# Editing a minibinder against a Peptoniphilus TetR-family regulator

The target is a TetR-family transcriptional regulator from Peptoniphilus, or possibly one domain of it.

Target sequence: MKDEITESIIECGKNEFLENGFEKASLQEICKKSNITTGAFYRRFKSKTDLFETIVSPSVLSVKNLVSSPNDDVPTFIRKVLNGNQDEDTLLNFFEHRDNIILLLNAAEGTKYAEFFHNVAKSMSDVAYKYLSSMEEAHEISEEELHIFMSSYLQAIFEAVVHAQNKDEYRTYVENLNKFYNWEKILTD

Starting binder sequence: SSPAARVREILETGEFERNPESVLPFLADLADQRPELDDLALEAADAAPDPEGMRATLERVLEEVER

Structure prediction before any mutation:
């Protein structure tokens, strides 16, 4: 069920968080820009924290589902990356969540998502290492080295999300990043 | 009971320190009835959970409610 006031609070809240970060964001500014009273805000959200978590939650779930899997199954994204293939749809989906990724990277201090990128990279690395350990071929890469390369790869993707001016430019950046990260060579060196 | 009595109780018991998220909806409801208090209610919301900021704002609310 959608409510025009709730949608306005979410939009103004997102902009306030993008401009000031979570800790410095002002409910007074959010309410003024939404043209609502304090009462209208509290009828819909318990707090500034509740608003922030409501805004980013769909993107948190989307990112987690793309890089982790129930029952120790290997997510398609990780399997494609480690086999030198491109999961273009998954990478473009990160761009669809651009504003929330910026919030999670740059504005989440003071929330439970302050370590979001680090936790995603760790989770992705753990799953990737488990997958490599299950393969018939022995791989020389250490767990620590895999974490470093996976973390730098994710960071490069998120930098592309932040800096690309549009979807087509982002697509080009990601295609070039996937050529640069030659995972077959990384895994054998 | 009156709004002034409730604000005084919140100040006396330290409820604003222990449970600021219960106090802020009350201030919001009060501001719906008394629109001149809306800026103070938001100031309290932005001060939370800082006890000194919340106390100062609540004392100003009490002054306005008592005239």
């Amino acid at each position: 069920m959608k409510d025009e006031i709730t949608e306005s609070i979410i939009e103004c809240g997102k902009n306030e968080f993008l401009e000031n970060g979570f800790e410095k964001a002002s409910l007074q500014e959010i309410c003024k820009k939404s043209n609502i009273t304090t009462g209208a805000f509290y009828r819909r959200f318990k707090s500034k924290t509740d608003l922030f978590e409501t805004i980013v939650s769909p993107s948190v779930l989307s990112v987690k589902n793309l890089v982790s899997s129930p029952n120790d199954d290997v997510p398609t994204f990780i399997r494609k990356v480690l086999n030198g293939n491109q999961d273009e749809d998954t990478l473009l989906n990160f761009f669809e969540h651009r504003d929330n990724i910026i919030l999670l990277l740059n504005a989440a201090e003071g929330t439970k998502y302050a370590e979001f990128f680090h936790n995603v990279a760790k989770s992705m690395s753990d799953v990737a290492y488990k997958y490599l350990s299950s393969m018939e071929e022995a791989h020389e890469i250490s767990e620590e080295e895999l974490h470093i390369f996976m973390s730098s790869y994710l960071q490069a993707i998120f930098e592309a999300v932040v800096h690309a001016q549009n979807k087509d430019e982002y697509r080009t950046y990601v295609e070039n990043l996937n050529k640069f990260y030659n995972w077959e060579k990384i895994l054998t060196d | 009971s009156s709004p002034a009595a409730r604000v005084r109780e919140i100040l006396e018991t330290g409820e604003f320190e222990r449970n600021p998220e219960s106090v802020l909806p009350f201030l919001a409801d009060l501001a719906d009835q008394r629109p001149e208090l809306d800026d103070l209610a938001l100031e309290a919301a932005d001060a939370a959970p800082d006890p000194e900021g919340m106390r100062a704002t609540l004392e100003r609310v009490l002054e306005e409610v008592e005239r």

All structures and binding effects here are computed, and none has been tested by experiment.

## Trial 1: M54->F

Binder M54, in helix 4, makes no lasting contact with the target. In which direction does M54->F push predicted binding?

Upward. F54 has no steady contact either, although the backbone of binder D38 gains a hydrogen bond to target T38. The effect may be indirect, with the ring adjusting how the binder's helices sit together. This variant becomes the template, the best design so far, on which the next edit is made.

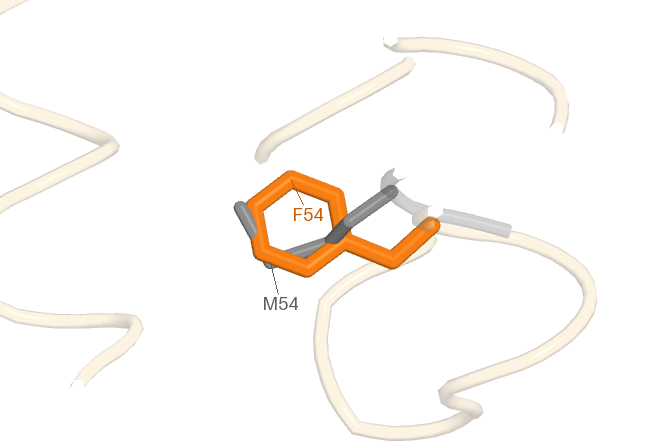
Binder edit M54->F, with the old side chain gray and the new one orange; target residues, blue in close-ups, are too distant to appear. Dashes in these pictures mark polar contacts in a single prediction; the description keeps to bonds found in a majority of the models.

## Trial 2: A41->N

Binder A41, in helix 3, rests against target T38. Would the A41->N variant be expected to bind less well than the template?

Yes, far less well. The binder no longer has a reliable modelled position on the target. Asparagine is larger and more polar than alanine, and probably cannot fit where the methyl group sits. A41 stays.

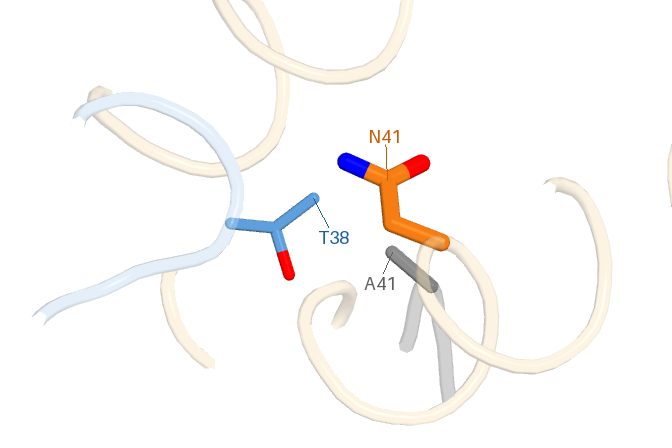
Binder edit A41->N beside target T38.

## Trial 3: L42->A

Binder L42, in helix 3, lies against target L27, Q28, C31 and T38. In what direction, if any, would L42->A move computed binding?

Upward. A42 keeps only the contact with target Q28, but binder A45 now reaches target L27. Removing the leucine may let the helix settle more snugly, so a side chain that touches many residues need not be the best fit. The edit joins the template.

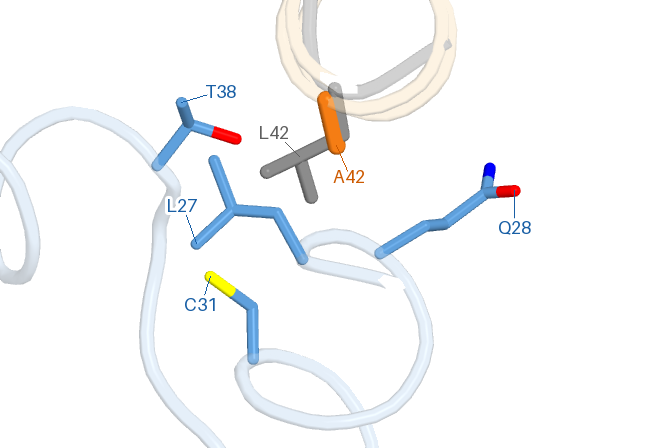
Binder edit L42->A with target L27, Q28, C31 and T38.

## Trial 4: R18->K + D29->F

Neither binder R18, in a loop, nor binder D29, in helix 2, touches the target consistently. Should R18->K + D29->F leave predicted binding increased, decreased or unchanged?

Roughly unchanged. Binder P25 comes to rest on target Y42, but neither new side chain engages the target, which may be why so little follows. The separate effects of the two edits are unknown, and neither is kept.

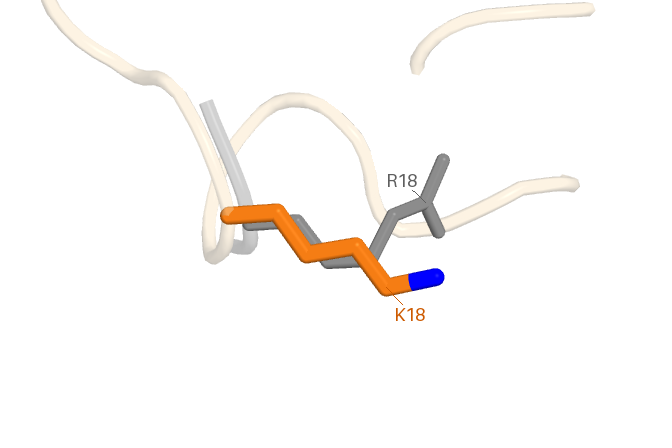
Binder edit R18->K, with no target residue near enough to draw.

## Trial 5: L24->D + P25->H

In binder helix 2, L24 leans on target Y42, while P25 only grazes it. What is L24->D + P25->H likely to do to binding?

It is predicted to enhance it. D24 still lies against target Y42, and H25 contacts both target Y42 and K46, with a hydrogen bond to the K46 backbone. Histidine offers a flat ring and hydrogen-bonding nitrogens that proline's side chain lacks. That could explain the gain, but the edits arrive together, so neither can take the credit alone. Both enter the template.

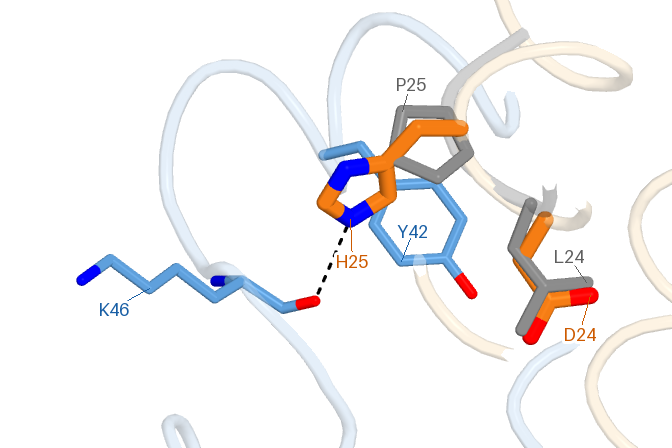
Binder edits L24->D + P25->H with target Y42 and K46.

## Trial 6: D46->Q

Binder D46, in helix 3, sits against target S26 and L27, and hydrogen bonds to S26 and to the backbone of L27 and Q28. Does D46->Q leave modelled binding better or worse than the template's?

Much worse, and no dependable bound arrangement emerges. Aspartate's short, negatively charged side chain suits the backbone NH groups exposed where a target helix begins. Glutamine is longer and neutral, and presumably cannot cap that helix in the same way. The template keeps D46.

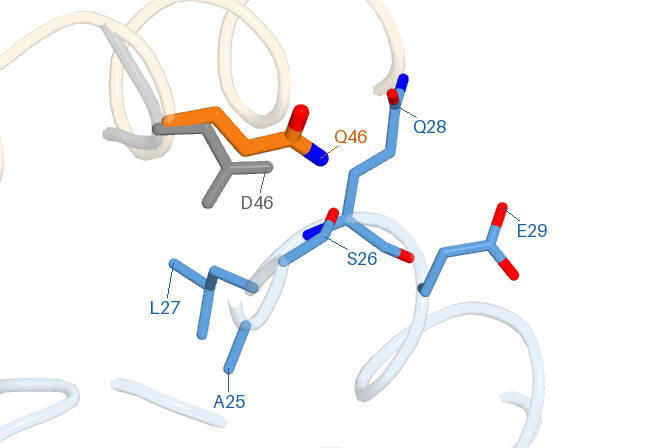
Binder edit D46->Q, overlaid on the template's pose, near target S26, L27 and Q28.

## Trial 7: T57->V

Binder T57, in helix 4, has no stable partner on the target. Which way, if any, would T57->V shift predicted binding?

Neither way; it stays about level. V57 finds no partner either. Replacing a hydroxyl with a methyl preserves the branched shape, and probably changes little that the target encounters. The edit is not carried forward.

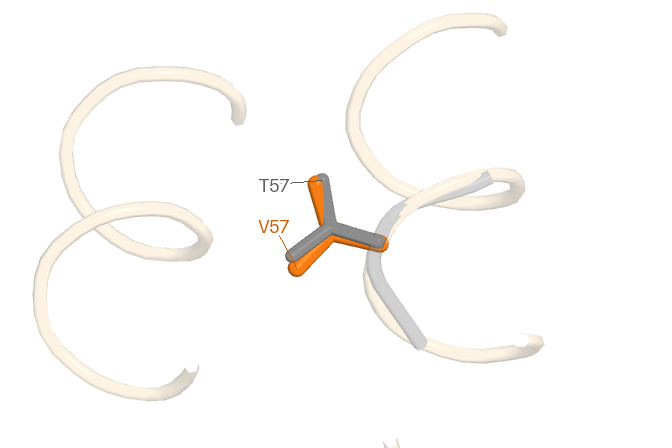
Binder edit T57->V, with no target residue within drawing distance.

## Trial 8: A45->M

Binder A45, in helix 3, touches target L27. Would the A45->M variant be predicted to bind more weakly than the template?

Yes, much more weakly. M45 contacts target T38 and Y42 instead. Meanwhile binder A28 and A41 lose touch with target T38, and binder H25 loses its hydrogen bond to the target K46 backbone. The long side chain seems to act as a wedge, making its own contacts at its neighbours' expense. A45 remains.

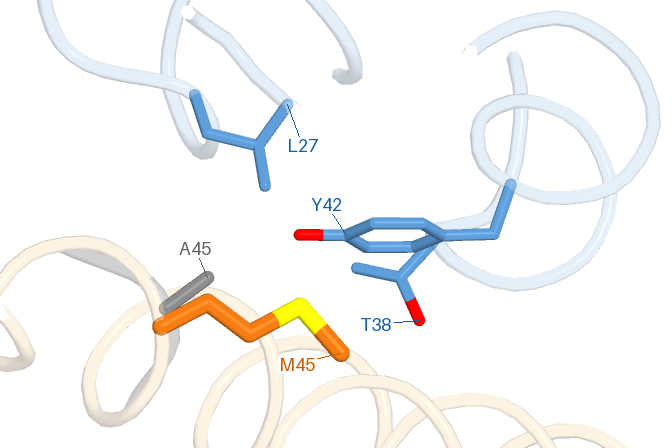
Binder edit A45->M among target L27, T38 and Y42.

## Trial 9: A42->G

Binder A42, already shortened from leucine, rests on target Q28. In what direction, if any, would A42->G move modelled binding?

It hardly moves. G42 only brushes target Q28 and T38. The alanine methyl apparently contributes little, which suggests that the earlier gain here comes from shedding leucine's bulk. Further trimming brings no clear benefit, and the template retains A42.

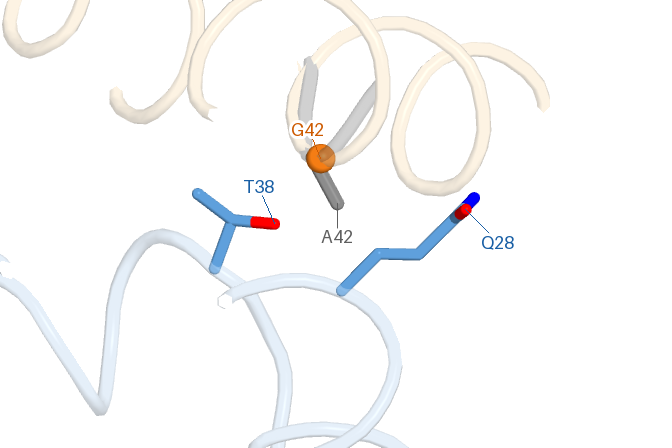
Binder edit A42->G with target Q28 and T38.

## Trial 10: E43->H

Binder E43, in helix 3, makes only glancing contact with target Q28. Is computed binding increased, decreased or unchanged by E43->H?

Essentially unchanged. H43 meets target Q28 just as lightly. The position probably lies at the rim of the interface, where exchanging a negative charge for a ring matters little. E43 stays.

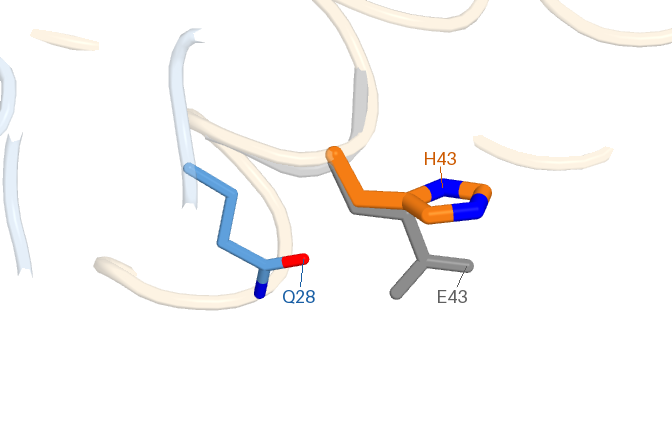
Binder edit E43->H near target Q28.

## Trial 11: A45->F

Binder A45 offers target L27 just a methyl group. What is A45->F, with its aromatic ring, likely to do to binding?

It is predicted to diminish it sharply. F45 keeps the contact with target L27 and adds target Y42, but binder A41 parts from target T38. Methionine here breaks that same contact, so the likely problem with both is size, even though their hydrophobic chemistry suits a leucine neighbour. The edit is dropped.

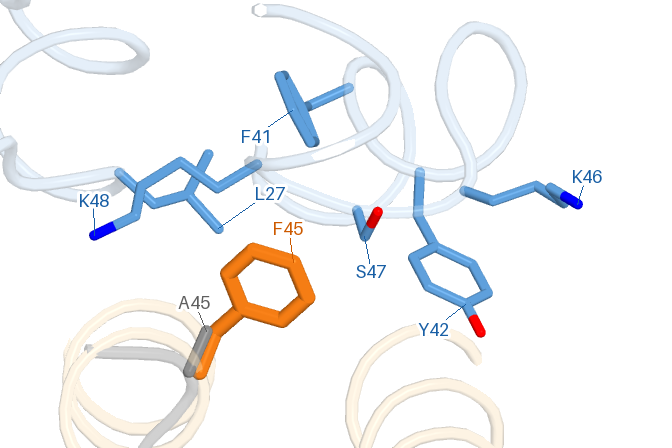
Binder edit A45->F with nearby target residues including L27, F41 and Y42.

## Trial 12: D38->K

Binder D38, in helix 3, lies against target T37 and hydrogen bonds to both the side chain and the backbone of target T38. Does D38->K make predicted binding better or worse?

Far worse. The variant cannot be placed on the target with confidence. Target T38 also begins a helix, and aspartate can accept hydrogen bonds from its backbone NH and hydroxyl. Lysine's long, positive side chain cannot, which probably removes an anchor. The template holds on to D38.

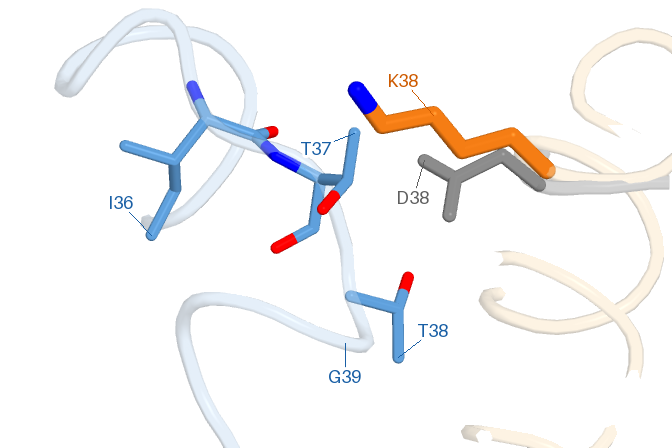
Binder edit D38->K, overlaid on the template's pose, near target T37, T38 and G39.

## Trial 13: A41->E

Binder A41 still presses its methyl group against target T38. In which direction does A41->E push modelled binding?

Steeply downward, leaving no trustworthy complex to inspect. Glutamate, like asparagine, brings extra bulk and polarity to what appears to be a tight spot. These variants cannot tell us which property matters more. A41 is retained.

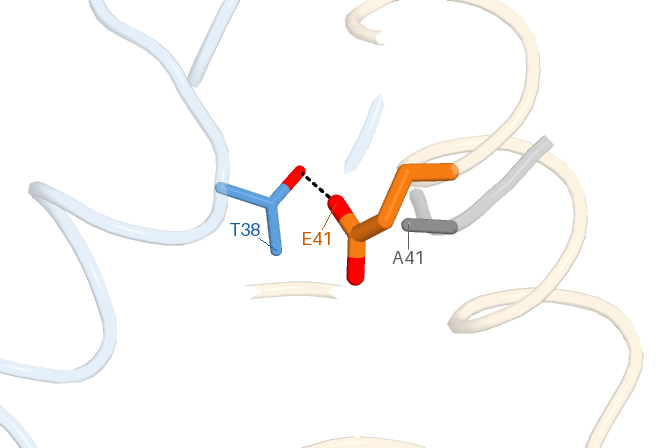
Binder edit A41->E beside target T38.

## Trial 14: D46->Y

Binder D46 hydrogen bonds to target S26 and to the backbone of target L27 and Q28. Would the D46->Y variant be expected to bind less well than the template?

Yes, by a wide margin, and its placement on the target becomes uncertain. Tyrosine can form hydrogen bonds, as glutamine can, so that ability alone seems insufficient. The site probably depends on aspartate's short reach, its charge or both. D46 stays.

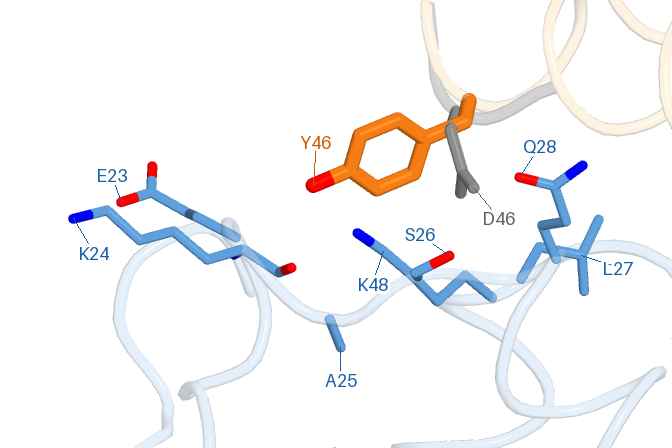
Binder edit D46->Y, overlaid on the template's pose, near target A25, S26, L27 and Q28.

## Trial 15: D38->L

Binder D38 touches target T37 and hydrogen bonds to target T38. Where, if anywhere, would the similarly branched but nonpolar replacement D38->L take predicted binding?

Far downward, with no convincing bound position. Since neutral leucine fares badly too, lysine's positive charge is unlikely to be the whole explanation at this position. Both remove aspartate's hydrogen-bond acceptors and negative charge, the likelier common cause. The template is unchanged.

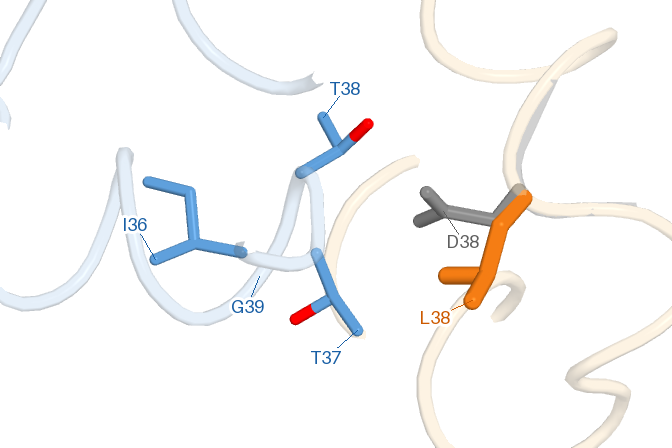
Binder edit D38->L, overlaid on the template's pose, near target T37, T38 and G39.

## The best design and what the predictions favor

The best design carries L24->D + P25->H + L42->A + M54->F. It is predicted to bind far better than the starting design, and its interface is modelled with confidence.

Final binder sequence: SSPAARVREILETGEFERNPESVDHFLADLADQRPELDDLAAEAADAAPDPEGFRATLERVLEEVER

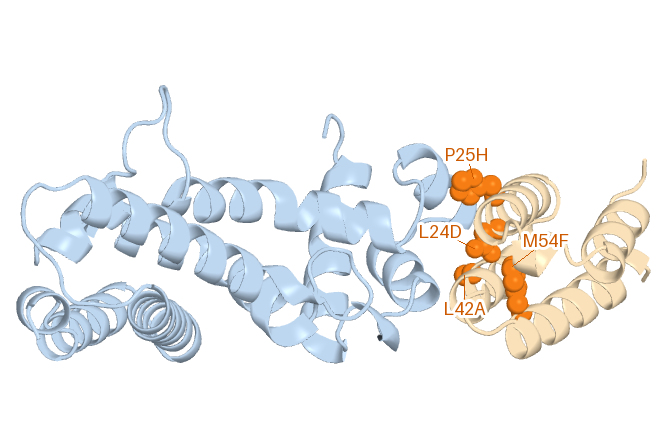
The whole final complex, with the target pale blue, the binder pale orange and the side chains that differ from the start as orange spheres.

The predictions favor aspartates at binder positions 38 and 46, where each hydrogen bonds to the start of a target helix, the first at target T38 and the second at target S26, L27 and Q28. Between them, binder helix 3 does best with small side chains: alanine at 41 against target T38, alanine at 45 against target L27, and alanine or glycine at 42 beside target Q28.

On binder helix 2, the favored pair D24 and H25 meets target Y42, with H25 also reaching target K46. Binder A28 lies against target T38 and Y42, binder D32 forms a salt bridge with target R43, and in helix 3 the backbone of binder D39 hydrogen bonds to target Q28, although no trial tests these positions. Away from the interface, phenylalanine is preferred to methionine at binder position 54, while the other peripheral edits make little difference.

The predictions argue against replacing either anchoring aspartate, and against enlarging binder positions 41 and 45, even when a bigger side chain makes new contacts of its own.